Side-chain edits in a minibinder designed against a DUF1788 protein

The target was a DUF1788 domain-containing protein from Fusobacteriaceae, with the sequence: MVKIMKDRFKELIKKIKSDEFYNNRGLANEVPFYIFDYNPKYELEIRDFVKNKLLPSLEDNERLKAVEIDIFELLLESMRNDNILDMAFEIEEKKGAKFLYEKLKKSFNTEIIMKYISQKTKEQNFLILTGVGKIFPIVRTHTILNNLQNIFDHTKVLLFFPGEYTSTDLRLFGFEDNNYYRAFKI

The starting design was a 94-residue minibinder, with the sequence: MPSEEERERRARERVEELKEEAEVYLADLRSGGNSFLREFLARGKLIDLNAAITVEQARKVFAGVLRLYLAAFGPKMSPEDREAVEREARELES

Predicted structure:
């Protein structure tokens, strides 16, 4: 299994560097949107691979200017920068979990998340997304994917998705004994 | 002279120790009447913790757990307890 993941990583780098990847615009797809699915037990290996292998391999690439965004850490960072996290704990204590959940869904709506992503990708043409499995249920992964396709006309997107992707469907996937959807059932 | 196999075993044991310690803090974060925010944030760190297989990974995840613990409980902690947790987080981050 570890060898299989290492082989997948090597093939991914080769594909990203190919002329086909750079020039390919599938007739059935309006944007170059790519998904690398994986078992969530590899979450930190994915992070290490992106940071220590994938991004460095592209530093001298003249055609692809890549940036990686971990959406969960982006959300955490935005909360810390304005003391919003402290306020959110206080609001929940006073008004309850359901009230906070609805408020967070409004505060981290699709438009605001896309604004944060756009600010970090202004000079890049290749967006690498990680951490998407951790933002459920505040932001549904499917909603992010749909809106990325509409907003980034000139940006290739590679999504690392902790689940299973079929050619027609995107299905969020958890650990073997910790099904992701089961962990979110309140 | 410890063999490579012995060093790997000790590293795996250290990873499990770090994970067990982090899980204590995560359990505290998830206690007290099913806070959505604590559960949401703790679950994000639990995913990383379950994926940690090296000492470096486990240390970084544990530090992140301590940072969430400080955000959730820091205002209600004594200055001495808060500083002790902050110090441990900085040590794990180095």
């Amino acid at each position: 299994m570890v060898k299989i993941m290492k082989d997948r990583f090597k093939e991914l780098i080769k594909k990203i560097k190919s002329d086909e990847f750079y020039n390919n615009r599938g007739l059935a797809n309006e944007v170059p949107f790519y998904i690398f699915d994986y078992n969530p037990k590899y979450e930190l290996e994915i992070r290490d691979f992106v940071k220590n292998k994938l991004l460095p391999s592209l530093e001298d690439n003249e055609r692809l200017k890549a940036v990686e965004i971990d959406i969960f850490e982006l959300l955490l960072e935005s909360m810390r920068n304005d003391n919003i996290l402290d306020m959110a704990f206080e609001i929940e204590e006073k008004k309850g979990a359901k009230f906070l959940y609805e408020k967070l869904k409004k505060s981290f709506n699709t438009e605001i998340i896309m604004k944060y992503i756009s600010q970090k990708t202004k000079e890049q043409n290749f967006l690498i997304l990680t951490g998407v499995g951790k933002i459920f249920p505040i932001v549904r992964t499917h909603t992010i994917l749909n809106n990325l396709q509409n907003i980034f006309d000139h940006t290739k997107v590679l999504l690392f998705f902790p689940g299973e992707y079929t050619s027609t469907d995107l299905r969020l996937f958890g650990f073997e004994d910790n099904n992701y959807y089961r962990a979110f059932k309140i | 002279m410890p063999s490579e196999e012995e060093r790997e075993r000790r590293a795996r044991e250290r990873v499990e120790e770090l994970k067990e310690e982090a899980e204590v803090y995560l359990a505290d974060l998830r206690s007290g009447g099913n806070s959505f925010l604590r559960e949401f944030l703790a679950r994000g760190k639990l995913i990383d913790l379950n994926a940690a297989i090296t000492v470096e990974q486990a240390r970084k995840v544990f530090a992140g757990v301590l940072r969430l613990y400080l955000a959730a409980f820091g205002p209600k902690m004594s200055p001495e307890d808060r500083e002790a947790v902050e110090r441990e987080a900085r040590e794990l981050e180095s």

All structures and changes in binding were predicted by computation, and none was confirmed experimentally.

The first candidate carried R43F and A72F. Binder Arg43, in helix 2, had rested against target Phe184, and binder Ala72, in helix 3, against target Phe89. The computed call was worse than the starting design, which remained the parent, the best design so far. The variant could not be placed reliably on the target. Either new ring may have crowded the interface, but their effects could not be separated.

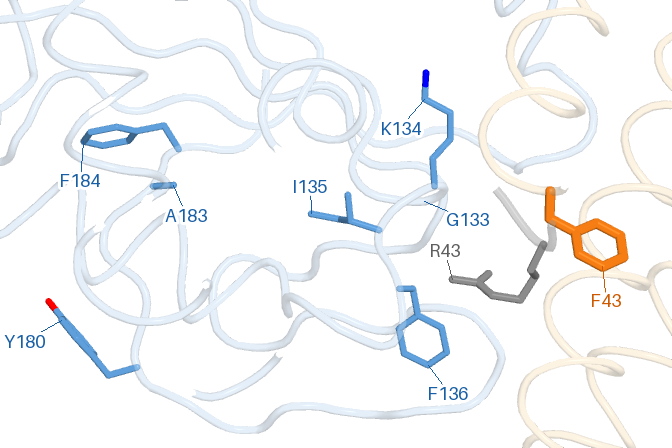
R43F, with the old side chain in gray, the new one in orange and target residues, including Lys134, Tyr180 and Phe184, in blue. The close-ups each come from a single predicted structure, whose polar contacts are dashed; some don't hold up in repeat predictions, and the text doesn't count them.

The next candidate paired F36Y with Q57N. Binder Phe36 had lain among target Ala97, Tyr101, Leu104, Pro137 and Ile138, its backbone hydrogen-bonded to Glu92. Binder Gln57 had touched target Leu44 and hydrogen-bonded to target Asp48. Assessed against the target, the variant showed a large loss in predicted affinity, and its binding mode was uncertain. Burying a hydroxyl in a mostly nonpolar pocket may have been costly, and the shorter asparagine may have missed its partner.

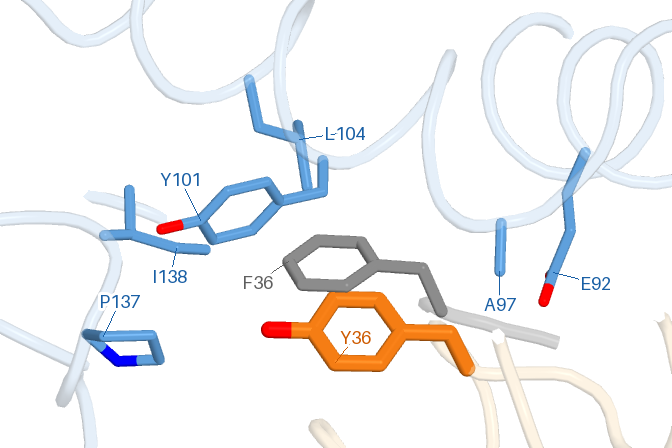
F36Y among target Glu92, Ala97, Tyr101, Leu104, Pro137 and Ile138.

R43M and A51G altered binder Arg43, beside target Phe184, and binder Ala51, which had met target Lys41, Glu43 and Leu44 from helix 2. Together they pushed predicted binding far downward, leaving no dependable model of the complex. Glycine could have cost both packing and helix stability, while methionine lacked the polar head of arginine.

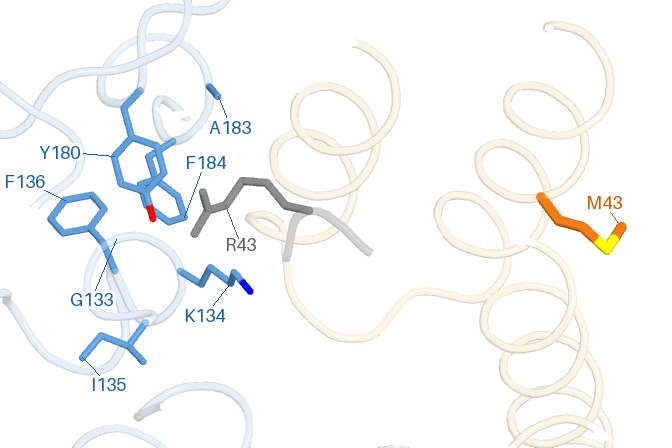
R43M laid onto the parent's pose, near target Gly133, Phe136 and Phe184.

I47W was then combined with Q57R. Binder Ile47 had contacted target Glu43, Lys134 and Tyr180, and binder Gln57 had engaged target Leu44 and Asp48. The variant was expected to bind more weakly than the parent. Its contacts could not be established, although tryptophan may have been too bulky, or arginine unable to reproduce the glutamine's hydrogen bond.

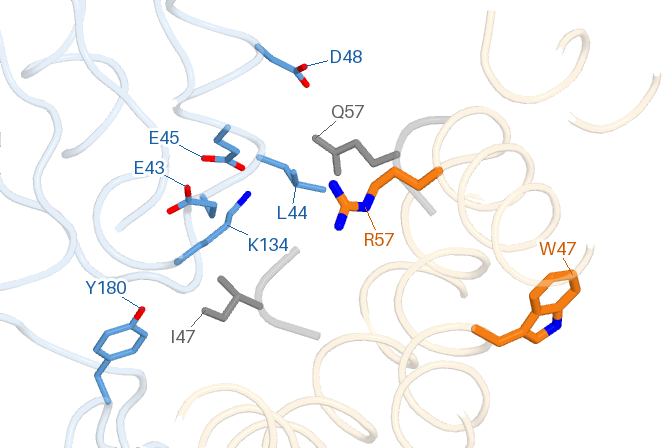
I47W and Q57R laid onto the parent's pose, with target Glu43, Leu44, Asp48, Lys134 and Tyr180.

N50I and A51H changed adjacent residues of helix 2. Binder Asn50 had made no consistent contact, whereas Ala51 had sat against target Lys41, Glu43 and Leu44. With these edits, the binder was predicted to rank below the parent. No trustworthy arrangement emerged, but the histidine ring may have needed more room than alanine had occupied.

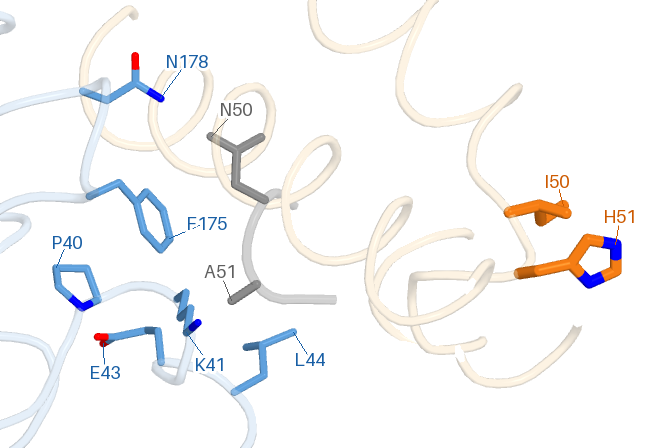
N50I and A51H superposed on the parent's pose, near target Lys41, Glu43, Leu44 and Phe175.

A51I alone replaced the same binder methyl group beside target Lys41, Glu43 and Leu44. The computed call was far worse. Although the bound geometry was unresolved, the loss belonged to this one position, suggesting that a branched, nonpolar side chain fitted poorly against this stretch of the target.

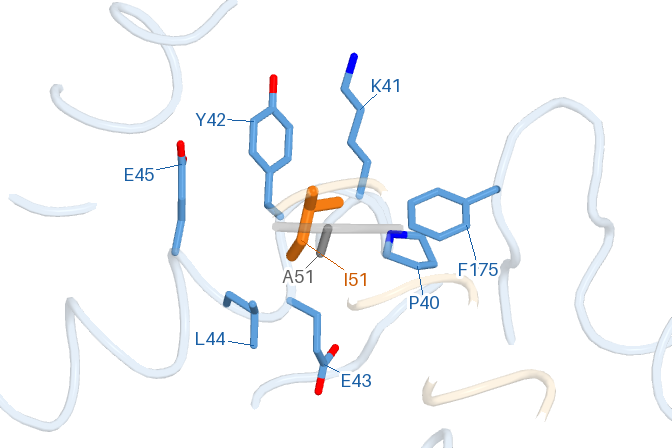
A51I laid onto the parent's pose, beside target Pro40 through Glu45 and Phe175.

Another candidate joined L41V to Q57R. Binder Leu41, in helix 2, had leaned on target Phe72 and Leu76, and binder Gln57 had reached target Leu44 and Asp48. The variant showed a large loss in modelled affinity and had no well-defined position on the target. Valine may have fallen short of the hydrophobic patch and suited the helix less well, though the arginine could also have contributed.

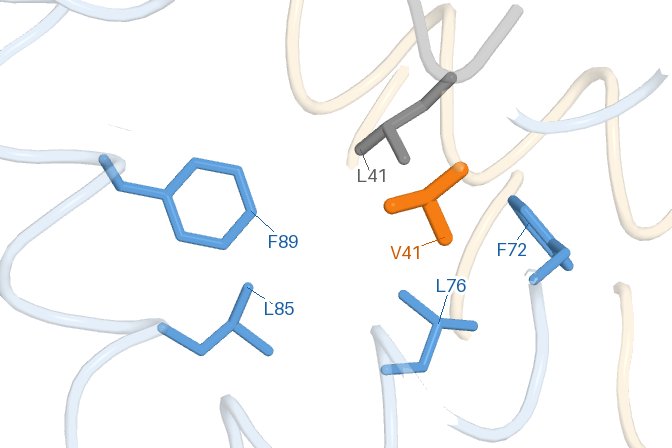
L41V with target Phe72, Leu76, Leu85 and Phe89.

A51S was tried with I53F. Binder Ala51 had contacted target Lys41, Glu43 and Leu44, while Ile53, in a binder loop, had only grazed target Glu45. The pair pushed predicted binding upward, and this candidate became the parent. Ser51 lay against target Lys41, Tyr42 and Glu43 and hydrogen-bonded to the backbone of Leu44, and Phe53 met target Lys41 and Tyr42. Binder Lys45 lost its salt bridge to target Glu73. The small hydroxyl, the added aromatic surface or both presumably outweighed that loss.

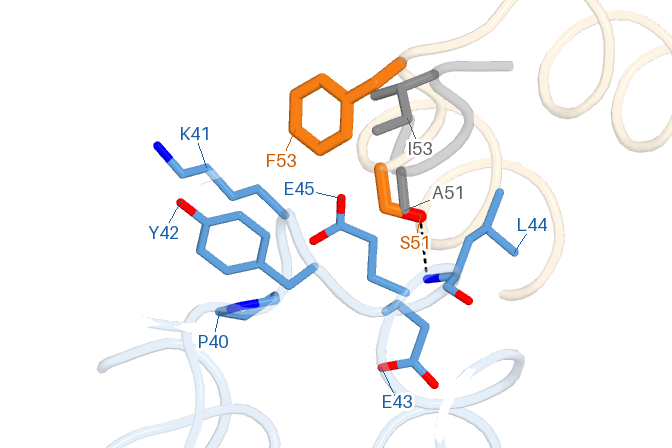
A51S and I53F beside target Pro40 through Glu45.

On this parent, A72G removed the binder methyl group that had rested on target Phe89. Weaker binding than the parent's was predicted. Gly72 made only marginal contact with the ring, so the edit probably gave up useful hydrophobic packing and may also have loosened helix 3.

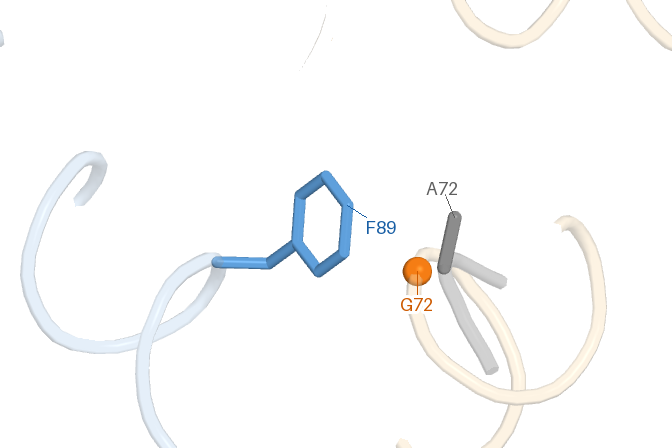
A72G opposite target Phe89.

F36I and F53Y changed two binder rings. Phe36 had occupied the pocket formed by target Ala97, Tyr101, Leu104, Pro137 and Ile138, and Phe53 had touched target Lys41 and Tyr42. With both edits, the binder ranked below the parent in predicted binding. Ile36 kept the backbone hydrogen bond to target Glu92 but packed only against Ala97, and Tyr53 merely brushed target Asn52. The binder shifted, and its Ser51 lost the hydrogen bond to target Leu44 and contact with Lys41 and Glu43. Binder Leu41 and Lys45 regained target Leu76 and Glu73, respectively, while binder Asp48 approached the like-charged target Asp70. An underfilled pocket was a plausible cause, though neither edit was isolated.

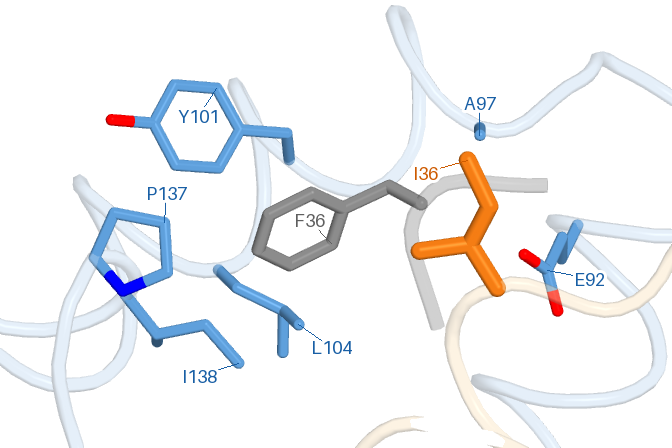
F36I among target Glu92, Ala97, Tyr101, Leu104, Pro137 and Ile138.

A71G affected a binder alanine in helix 3 that had only skimmed target Leu85 and Phe89. The predicted outcome was worse. Gly71 retained a faint contact with Phe89 alone. So small a change hardly explained the result, which may instead have reflected glycine's low helix propensity.

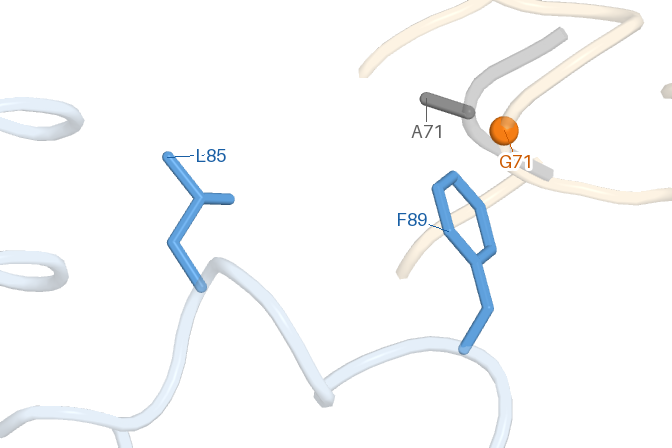
A71G near target Leu85 and Phe89.

F40L replaced a ring in binder helix 2 that had nestled among target Phe72, Leu75, Ile135, Pro137 and Ile138. Against the target, the variant showed a loss in computed affinity. Leu40 reached only Phe72, and binder Phe53 parted from target Tyr42. Leucine, though hydrophobic, was apparently too small to span this pocket.

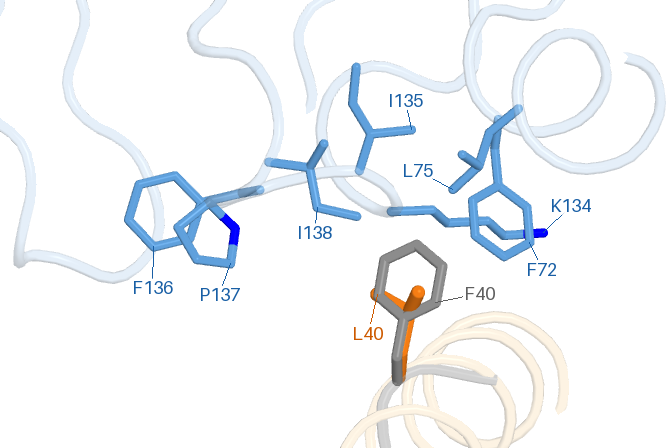
F40L among target Phe72, Leu75, Ile135, Pro137 and Ile138.

F40L was also combined with A72V, changing both the binder ring in that pocket and the binder alanine on target Phe89. The combination moved predicted binding downward. Leu40 now touched only target Ile138, while Val72 stayed on Phe89. Binder Val61 picked up target Leu44, but binder Phe53 lost target Tyr42 and binder Lys76 lost its salt bridge to target Glu93. The valine seemingly could not compensate for the poorly filled pocket.

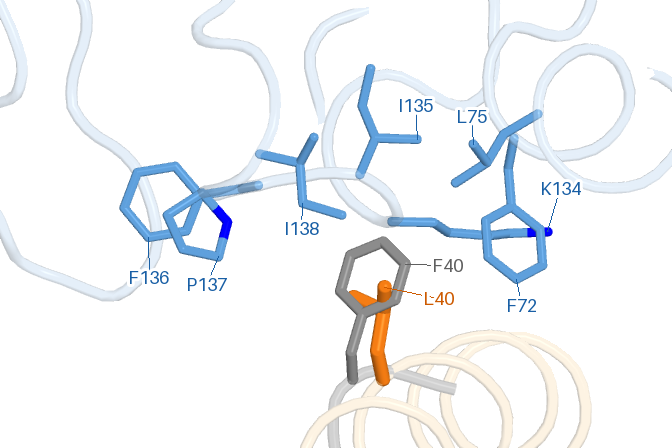
F40L in the double variant, with target Phe72, Leu75 and Lys134 through Ile138.

S51K replaced the binder serine that had fitted against target Lys41, Tyr42 and Glu43 and bonded to the Leu44 backbone. The variant was expected to bind less strongly than the parent. Lys51 lacked that bond and lay along target Leu44 and Arg47, close to the latter's positive charge. Binder Phe36, Ile47 and Phe53 lost target Leu104, Glu43 and Tyr42, respectively. Binder Leu41 gained target Phe89, binder Lys45 paired with target Glu73, and binder Asp48 neared target Asp70. Excess length and charge repulsion probably disturbed the wider fit.

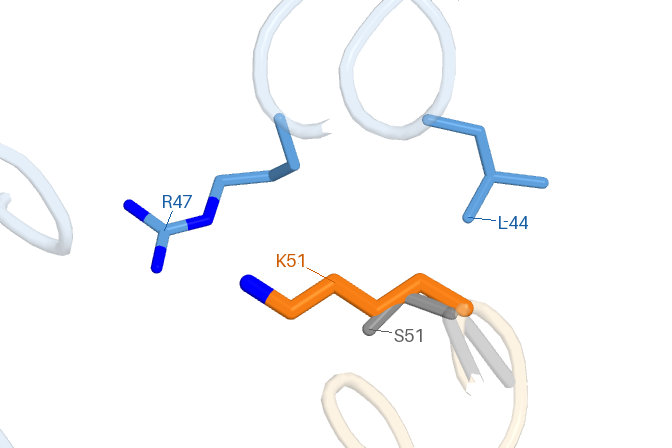
S51K with target Leu44 and Arg47, the parent laid onto the variant's pose.

D48W came with N50Q. Binder Asp48, in helix 2, had touched target Leu44 and formed salt bridges with target Arg47 and Lys134, whereas binder Asn50 had scarcely reached target Lys41. With these edits, the binder was predicted to rank far below the parent, and no reliable complex was obtained. Exchanging a paired charge for a bulky indole seemed the likelier cause, although N50Q could not be excluded.

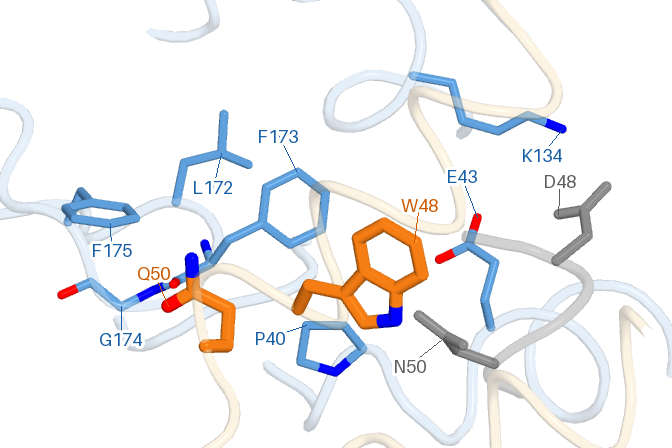
D48W and N50Q laid onto the parent's pose, near target Glu43, Lys134, Phe173 and Phe175.

R38F and A72Y replaced binder Arg38, in helix 2, and binder Ala72, in helix 3, both of which had rested against target Phe89. The computed call was far worse, and the variant's placement remained uncertain. The new rings may have crowded Phe89, but neither edit was tested alone.

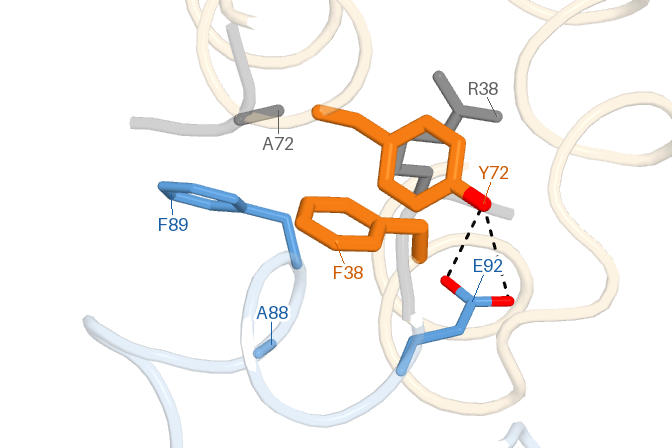
R38F and A72Y with target Ala88, Phe89 and Glu92.

G44A added a methyl group to binder helix 2, where Gly44 had made only glancing contact with target Lys134. The variant showed a large gain in predicted affinity, and the edit was kept. Ala44 packed against target Phe72 and Lys134, although binder Phe53 lost target Tyr42. The methyl probably filled a small gap at the interface and may also have steadied the helix.

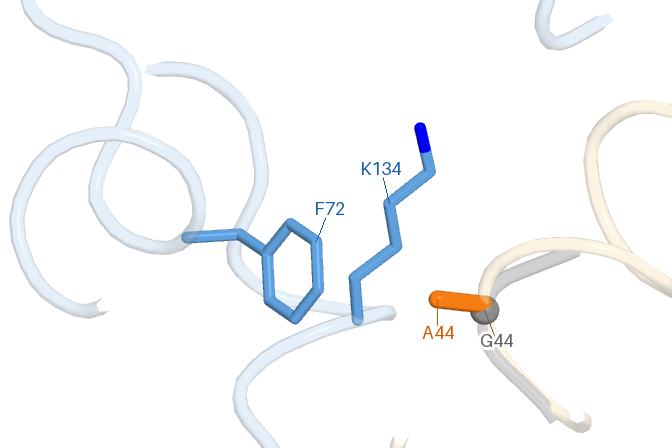
G44A with target Phe72 and Lys134.

The best design overall carried G44A, A51S and I53F. Its interface was modelled with confidence, and it was predicted to bind far better than the starting design. Its sequence was: MPSEEERERRARERVEELKEEAEVYLADLRSGGNSFLREFLARAKLIDLNSAFTVEQARKVFAGVLRLYLAAFGPKMSPEDREAVEREARELES

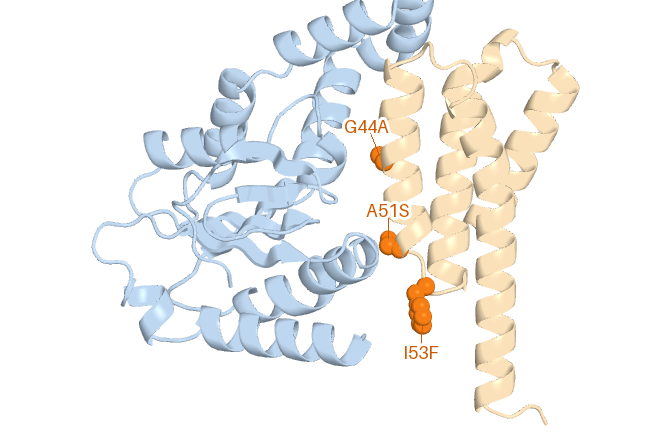
The whole final complex, with the target in pale blue, the binder in pale orange and the side chains changed by G44A, A51S and I53F as orange spheres.

Taken together, the predictions favored a binder whose helix 2 closely matched the target's hydrophobic surface. Phenylalanine was preferred at binder positions 36 and 40, in the pockets around target Pro137 and Ile138, supported by binder Leu37 and Leu41, with alanine at 44 against target Phe72 and Lys134. Further along, the best design kept binder Ile47, an acidic Asp48 paired with target Lys134, and a small serine at 51 bonded to the target backbone. That serine's benefit was never separated from that of binder Phe53, which made no firm contact in the final model. Around this core, binder Ser35 and Arg43 supplied hydrogen bonds, binder Lys76 paired with target Glu93, binder Gln57 touched target Leu44, and binder Arg38 and Ala72 rested on target Phe89.

Single edits in the models argued against leucine at binder position 40, isoleucine or lysine at 51, and glycine at the helical positions 44, 71 and 72. Paired edits argued more tentatively against tyrosine or isoleucine at 36, valine at 41, replacing Gln57, and aromatic bulk at 38, 43, 47, 48 or 72. The predictions thus favored preserving the buried rings and using small, well-fitted side chains where the helices approached the target most closely.